The target is a PIN domain-containing protein.

Target sequence: MFLADTNIFLEILLKQDKGEDCKKFLNDNIGNIRITDFSLHSIGVILFKHDKQDIFQKFVEDAMPNTKFLSLPVDLYREVVNARKSLNLDFDDAYQYSIAKHYSLKVVTMDRDFEGIKDVDILFL

Starting antibody Fv, numbered sequentially along each chain: VH: EVQLVESGGGLVQPGGSLRLSCAASGFTFDDYVMHWVRQAPGKGLEWVASIIPDLGTTSYADSVKGRFTISADTSKNTAYLQMNSLRAEDTAVYYCARGNRDPDSLLFVFRTNLEYWGQGTLVTVSS VL: DIQMTQSPSSLSASVGDRVTITCRASQSIYSYLAWYQQKPGKAPKLLIYSADKLQSGVPSRFSGSRSGTDFTLTISSLQPEDFATYYCQQYLSRYLTFGQGTKVEIK

Modelled complex:
């Protein structure tokens, strides 16, 4: 069961260099992909900034039936702060780490800031 | 010309196994999604399984999960349905169908309608 | 699981009649709906995809429409070759479901 980091989706939606690799990963693991509410909102902010709201609509229509959305329970937001202090993660990475830890998920990312994390499994693309 | 030809149907006892084949011509498997759909006598259509041939990724209806396996051999342009632990309710005509990959599906390729259908092969599960 | 509820289950009509078949989804499927025609002893044939787009080679008397979760197949002037069973099908995700079918019979 995988938690796909925000940039896995953005690589595809913005047609970046690793977009084909990210799309292959998602299709190889369909049914086992999780996405956070933070990632959903971040993708929306980025796409609207570029006047790509039609792409956001297609993303939602495609992602909603094929993934499950997760949020961090409010009483666990202190773990986001702990991840900042102990692992020097920015808020986005600390949130994704905290969700992955709480739900026992393997993080899929292209962000090398996750190197050295030992209590959550990480798959780098 | 696109053609889909199913074979391998027949009479089998409950608990038995059968392997269906869908030989395809007129197109390259790698561009499409392949499906099995069944129709019990006098009943409606029921989706069974799908495969993305070049990725090997599969999807199954709950009624067949764990008992049926869809596969594809892209070198032979042939899809297969391995049916194990067959039950009387599996009695149906089994159709092979080809679906287009939706260009508006930005992330996942499984979103397809069923553009071309074979003529079907009858599977009868009876004592 | 997305249920597709189709109505009527059967209807009788004369050549030249306008025929309307309705399909309701149990949840939003956007426009990811297809219509199929099946004649006795034959495989289904795709008529409409994306709720309202006519498949190549299908006569223009066939049309589809959507209002929320309600979908309609219309045959504007029924022809002898249109006596068949019609199925709607959702394809929102990798799990496909069909309506129960509507049999169109000659009066």
């Amino acid at each position: 069961m995988f938690l796909a980091d925000t940039n896995i989706f953005l690589e595809i939606l913005l047609k970046q260099d690793k977009g084909e690799d990210c799309k292959k990963f998602l299709n190889d693991n369909i049914g086992n992909i999780r996405i956070t509410d933070f990632s959903l909102h971040s993708i929306g902010v980025i796409l609207f900034k570029h006047d790509k709201q039609d792409i956001f609509q297609k993303f939602v229509e495609d992602a909603m039936p094929n993934t499950k959305f997760l949020s961090l329970p409010v009483d666990l937001y202190r773990e986001v702060v702990n991840a900042r202090k102990s692992l020097n993660l920015d808020f986005d990475d600390a949130y994704q780490y905290s969700i992955a830890k709480h739900y026992s998920l393997k993080v899929v990312t292209m962000d090398r800031d996750f190197e050295g994390i030992k209590d959550v499994d990480i798959l780098f693309l | 010309e696109v053609q889909l030809v199913e074979s391998g149907g027949g009479l089998v006892q409950p608990g038995g196994s059968l392997r269906l084949s869908c030989a395809a011509s007129g197109f390259t498997f790698d561009d499409y999604v392949m499906h099995w759909v069944r129709q019990a006598p006098g009943k409606g259509l029921e989706w069974v399984a799908s495969i993305i041939p070049d990725l090997g990724t599969t999807s199954y209806a709950d009624s067949v999960k764990g008992r049926f396996t869809i596969s594809a051999d892209t070198s032979k342009n042939t899809a297969y349905l391995q049916m194990n632990s067959l039950r009387a309710e599996d009695t149906a005509v089994y159709y092979c169908a080809r679906g287009n990959r939706d260009p508006d599906s930005l992330l996942f390729v499984f979103r397809t309608n069923l553009e071309y259908w074979g003529q079907g092969t009858l599977v009868t599960v009876s004592s | 699981d997305i249920q597709m509820t189709q109505s009527p289950s059967s209807l009788s009509a004369s050549v030249g009649d306008r025929v309307t078949i309705t399909c309701r989804a149990s949840q939003s499927i956007y426009s990811y709906l297809a219509w199929y025609q099946q004649k006795p002893g034959k495989a289904p044939k795709l008529l409409i995809y994306s709720a309202d787009k006519l498949q190549s080679g299908v006569p223009s008397r066939f049309s589809g429409s959507r209002s929320g979760t309600d979908f309609t197949l219309t045959i504007s002037s029924l022809q002898p070759e249109d006596f068949a069973t019609y199925y709607c099908q959702q394809y929102l995700s990798r799990y496909l479901t069909f309506g129960q079918g509507t049999k169109v019979e000659i009066k």

All structures and binding outcomes here were computed, not measured.

Per the model, heavy-chain P53V/P103D moved binding sharply downward. Neither position, in CDR-H2 and CDR-H3 respectively, had a steady hold on the target before or after. Proline restricts the backbone, so removing it may have unsettled the loops. That would fit heavy-chain Asp104 slipping off the target's Lys58, and light-chain Ser93 off its Pro65. The starting design remained the current lead.

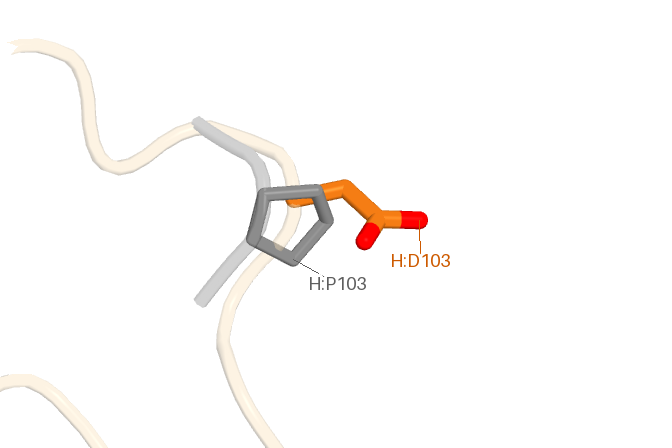
Heavy-chain P103D is shown with the old side chain gray and the new one orange; target residues, blue in these close-ups, are too distant to appear. Here and below, any dashes link polar atoms that lie close in one sampled model; the discussion ignores those that don't recur across predictions.

Heavy-chain D104S/S105T, in CDR-H3, was predicted to bring a loss of binding. Ser104 still lay against the target's Lys58, and Thr105 only grazed its Asp62. Giving up a negative charge beside a lysine was a plausible cost, although the swaps were not tested separately. Neither was kept.

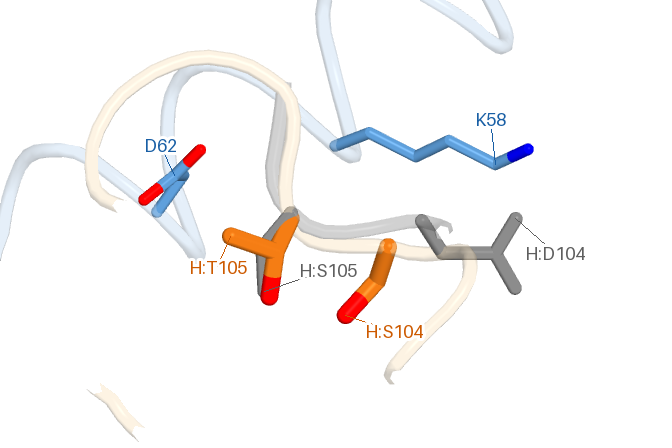
Heavy-chain D104S/S105T is shown with the target's Lys58 and Asp62.

Heavy-chain T57S/S105I appeared, in the model, to improve binding. In CDR-H2, Thr57 had hydrogen-bonded to the backbone of the target's Asn27. The smaller serine rested against that residue and bonded to neighboring Asp28 instead. Ile105 made only glancing contact with the target's Asp62, so the new hydrogen bond was the more visible change, though either swap could have helped. This candidate became the current lead.

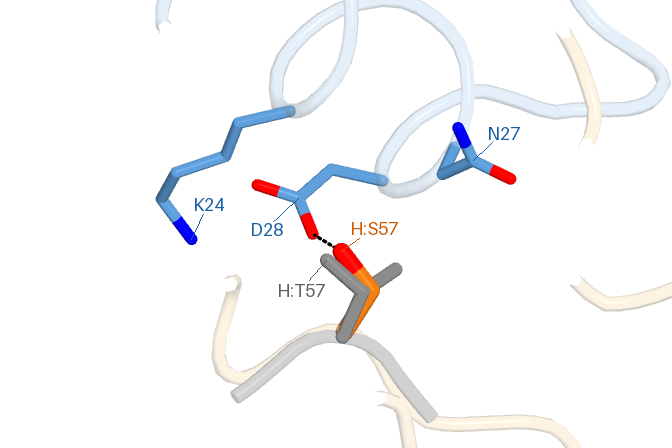
Heavy-chain T57S is shown with the target's Lys24, Asn27 and Asp28, the old binder laid onto the new pose.

With heavy-chain I105P, the modelled complex seemed far more loosely bound, and no reliable binding arrangement emerged. Ile105 had hardly met the target, so lost contact explained little. Proline lacks a backbone NH and limits backbone angles, and it probably disrupted the shape of CDR-H3. Isoleucine stayed.

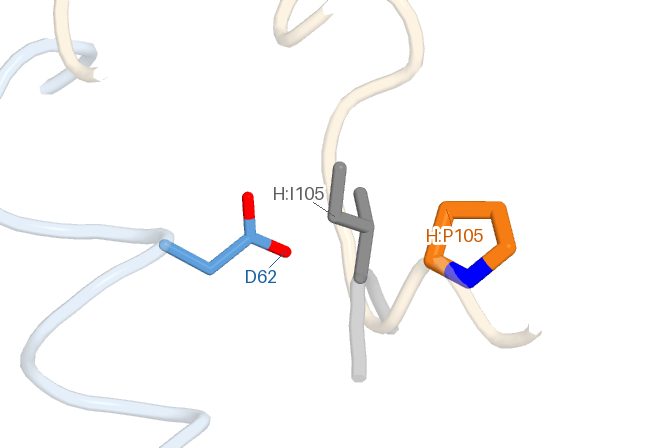
Heavy-chain I105P is shown with the target's Asp62.

According to the prediction, heavy-chain D104E made the binder better at holding the target. In the current lead, Asp104 already formed a salt bridge with the target's Lys58. Glutamate kept it, despite coming near the like charge of the target's Glu61. Its extra methylene may have let the charges meet with less strain. The swap joined T57S/S105I in the current lead.

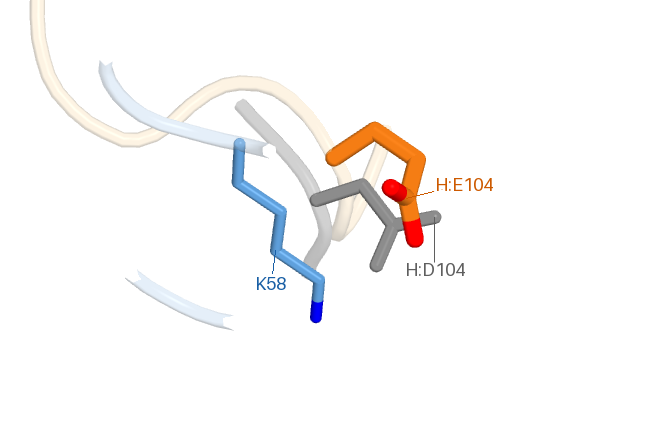
Heavy-chain D104E is shown with the target's Lys58.

Once heavy-chain S57V/F108H was made, the predicted grip became much looser, and the model could not place the binder with confidence. Valine had no hydroxyl to replace Ser57's bond to the target's Asp28. Phe108, in CDR-H3, had nestled among the target's Leu26, Ile30, Ala63 and Thr67, a largely nonpolar setting that would likely suit the more polar histidine poorly. Both swaps were dropped.

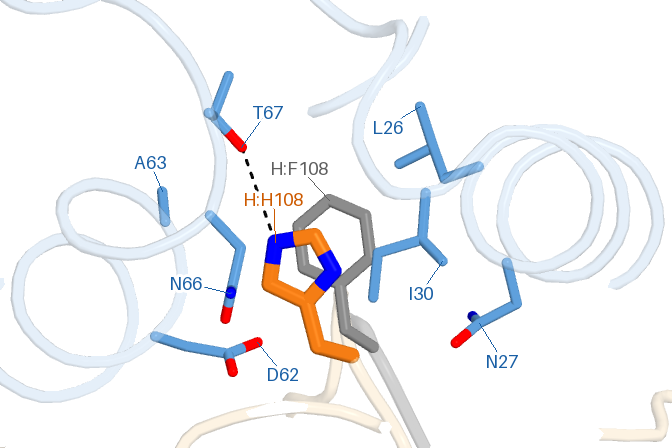
Heavy-chain F108H is shown with target residues including Leu26, Ile30, Ala63 and Thr67.

After heavy-chain L106S/R111P, computed binding fell steeply, again leaving no trustworthy pose. Leu106 had leaned on the target's Leu13 and Lys58, while Arg111 had formed a salt bridge with its Asp62. Serine offered little hydrophobic surface, and proline supplied no charge while constraining CDR-H3. Either could have been responsible, and the current lead stood.

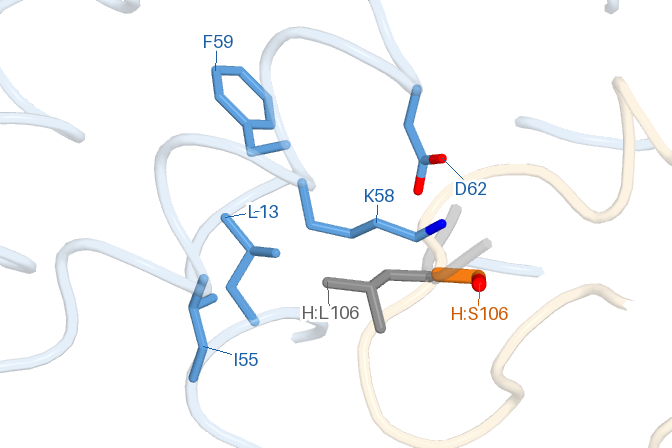
Heavy-chain L106S is shown with the target's Leu13, Ile55, Lys58, Phe59 and Asp62.

For heavy-chain L107F/F108L, the predicted result was a large loss of binding. Phe107 still reached the hydrophobic patch that leucine had occupied, formed by the target's Phe9, Ile12, Leu26 and Phe59. Leu108, however, lost touch with the target's Leu26, Ala63 and Thr67, and both positions lost their backbone hydrogen bonds to its Asp62. Exchanging the two side chains preserved their greasy character, which suggested that shape mattered too. The original order was retained.

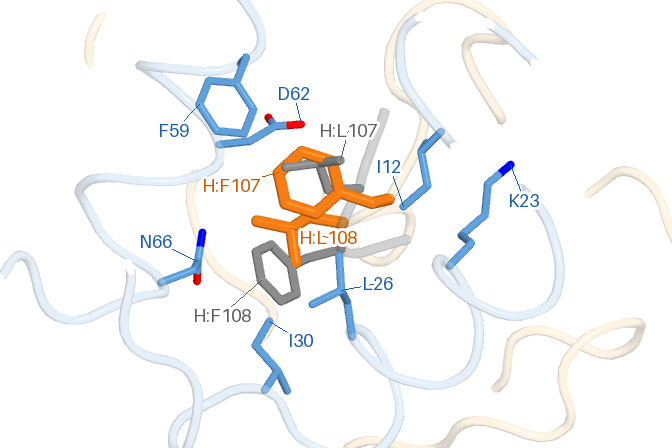
Heavy-chain L107F/F108L is shown with target residues including Ile12, Leu26, Ile30, Phe59 and Asp62.

Heavy-chain V109L with light-chain R94S appeared to strengthen predicted binding. Leu109 kept valine's backbone hydrogen bond to the target's Asn27 and extended to its Lys23, whose long aliphatic stem can accommodate a nonpolar neighbor. In CDR-L3, Ser94 gave up arginine's bonds to the backbone of the target's Asn27 and Asp28 and only brushed Ile30. Elsewhere, heavy-chain Leu55 gained contact with the target's Asn27, and heavy-chain Leu107 with its Ala63. Closer heavy-chain packing may have outweighed the lost bonds, though neither swap could be credited alone. Both entered the current lead.

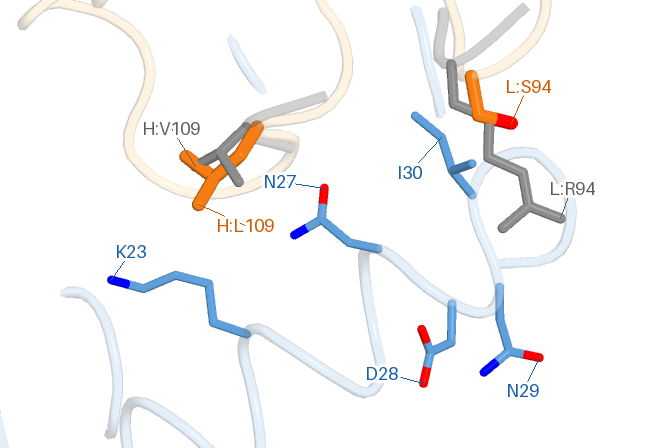
Heavy-chain V109L and light-chain R94S are shown with target residues including Lys23, Asn27, Asp28 and Ile30.

With heavy-chain D54K/R111Y, the complex seemed more loosely bound in the model. Lys54, in CDR-H2, removed a like-charge pairing with the target's Glu20 but scarcely reached that residue. Tyr111 preserved arginine's hydrogen bonds to the target's Asn66 and the backbone of its Asp62, but could not form the salt bridge. That missing attraction was a likely cost, and the candidate was set aside.

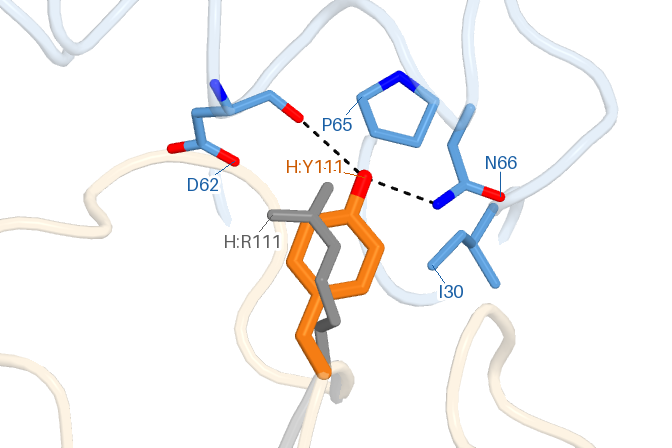
Heavy-chain R111Y is shown with the target's Ile30, Asp62, Pro65 and Asn66.

The prediction rated heavy-chain L55W/I105N about as good at holding the target as the current lead. Trp55 covered the target's Lys23, Lys24 and Asn27, just as leucine had, but lost a backbone hydrogen bond to Lys24. Asn105, like isoleucine, only skimmed the target's Asp62. Both sites seemed tolerant, unless opposing effects cancelled. The current lead was unchanged.

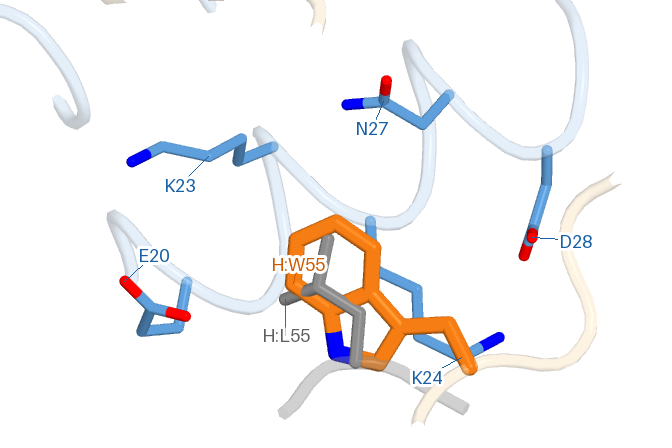
Heavy-chain L55W is shown with the target's Glu20, Lys23, Lys24, Asn27 and Asp28.

Once it carried heavy-chain R111I, the binder was expected to grip far more loosely. Short, branched and nonpolar, isoleucine lost the salt bridge and hydrogen bonds that arginine had made around the target's Asp62 and Asn66, and hardly reached either. This lone swap isolated the value of Arg111, most likely its combination of length, charge and hydrogen-bond donors. Arginine stayed.

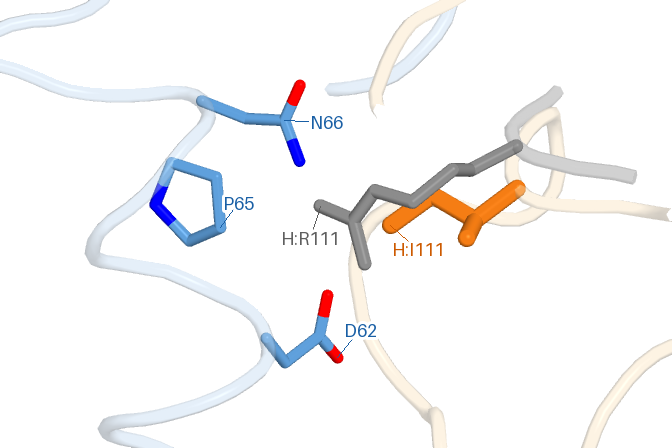
Heavy-chain R111I is shown with the target's Asp62, Pro65 and Asn66.

Per the model, heavy-chain S57H/L107I sent binding well below that of the current lead. His57 rested against the target's Asn27 and Asp28 without serine's hydrogen bond. Ile107 kept its backbone bonds, but its side chain drew away from the target's Phe9, Asp62 and Ala63. Isoleucine branches closer to the backbone than leucine and may have filled the patch less well. The loss could not be divided between the swaps, and neither was kept.

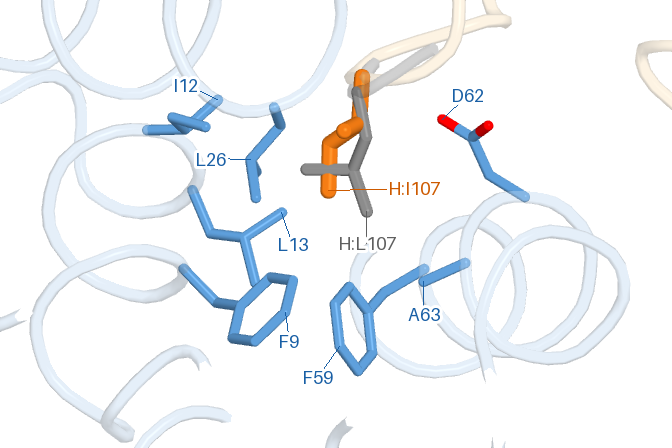
Heavy-chain L107I is shown with target residues including Phe9, Ile12, Leu26, Phe59 and Ala63.

Combining heavy-chain I105F with light-chain Y30K led to a predicted loss of binding. Phe105 remained at the fringe of the target's Asp62. In CDR-L1, Tyr30 had lain against the target's Met64 and Pro65, and lysine traded that packing for a salt bridge with Glu61. Heavy-chain Phe108 also lost contact with the target's Ile33 and Ala63. The new charge pair apparently did not make up for the losses, so the current lead held.

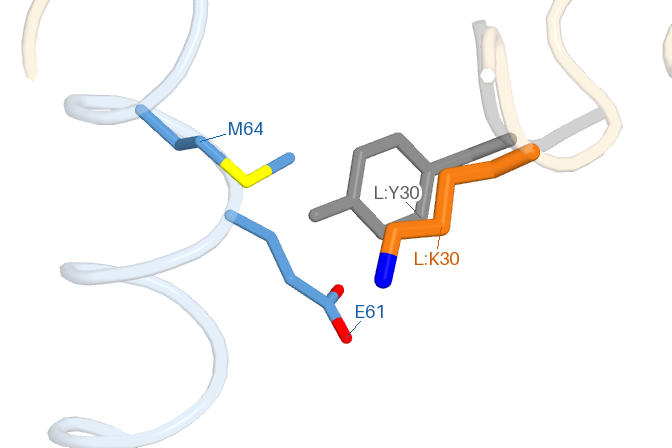
Light-chain Y30K is shown with the target's Glu61 and Met64, the old binder laid onto the new pose.

Heavy-chain R111Q with light-chain Y30S appeared to impair modelled binding severely. Glutamine, although polar, is shorter than arginine and uncharged, and it made only faint contact with the target's Asp62 and Asn66. Ser30 lost tyrosine's contacts with the target's Met64 and Pro65. The result fit the earlier replacements of Arg111, though the light-chain swap may have contributed. Both were discarded.

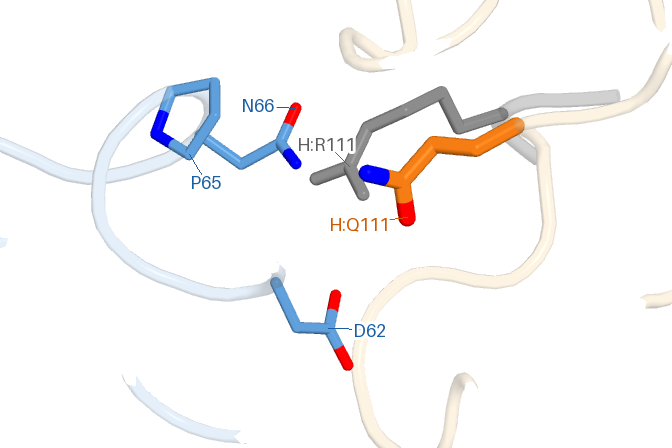
Heavy-chain R111Q is shown with the target's Asp62, Pro65 and Asn66.

The best design overall carried heavy-chain T57S/D104E/S105I/V109L and light-chain R94S. It was predicted to bind far better than the start, with a confidently modelled interface.

Final sequence: VH: EVQLVESGGGLVQPGGSLRLSCAASGFTFDDYVMHWVRQAPGKGLEWVASIIPDLGSTSYADSVKGRFTISADTSKNTAYLQMNSLRAEDTAVYYCARGNRDPEILLFLFRTNLEYWGQGTLVTVSS VL: DIQMTQSPSSLSASVGDRVTITCRASQSIYSYLAWYQQKPGKAPKLLIYSADKLQSGVPSRFSGSRSGTDFTLTISSLQPEDFATYYCQQYLSSYLTFGQGTKVEIK

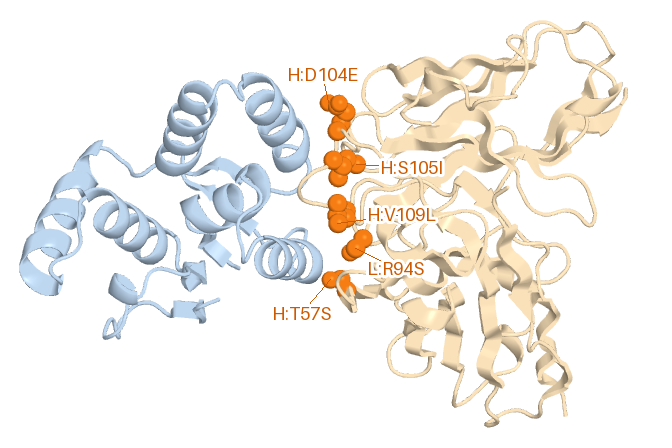
The whole final complex is shown with the target pale blue, the binder pale orange and the side chains that differ from the start as orange spheres.

For this target, the predictions favored a CDR-H3 that set hydrophobic side chains against the helices while its backbone bonded to the target's Asn27 and Asp62. Heavy-chain Leu106, Leu107 and Phe108 formed that core, with Leu107 against the target's Phe9, Ile12, Leu26 and Phe59, and Phe108 beside its Leu26 and Ile30. Heavy-chain Leu109 and Phe110 extended the contact to the target's Lys23 and Asn27.

Around the core, the model preferred a long positive side chain at heavy-chain 111 for the target's Asp62, glutamate at heavy-chain 104 for its Lys58, and a small hydroxyl at heavy-chain 57 for its Asp28. Tyrosine at light-chain 30 seemed suited to the target's Met64 and Pro65. Support for Arg111 and Glu104 was the most direct, since each was tested by a single swap.

The predictions argued against proline at heavy-chain 105 and against replacing heavy-chain Arg111. On the evidence of paired swaps, they also disfavored removing both starting prolines at heavy-chain 53 and 103, or making the hydrophobic core more polar or differently shaped.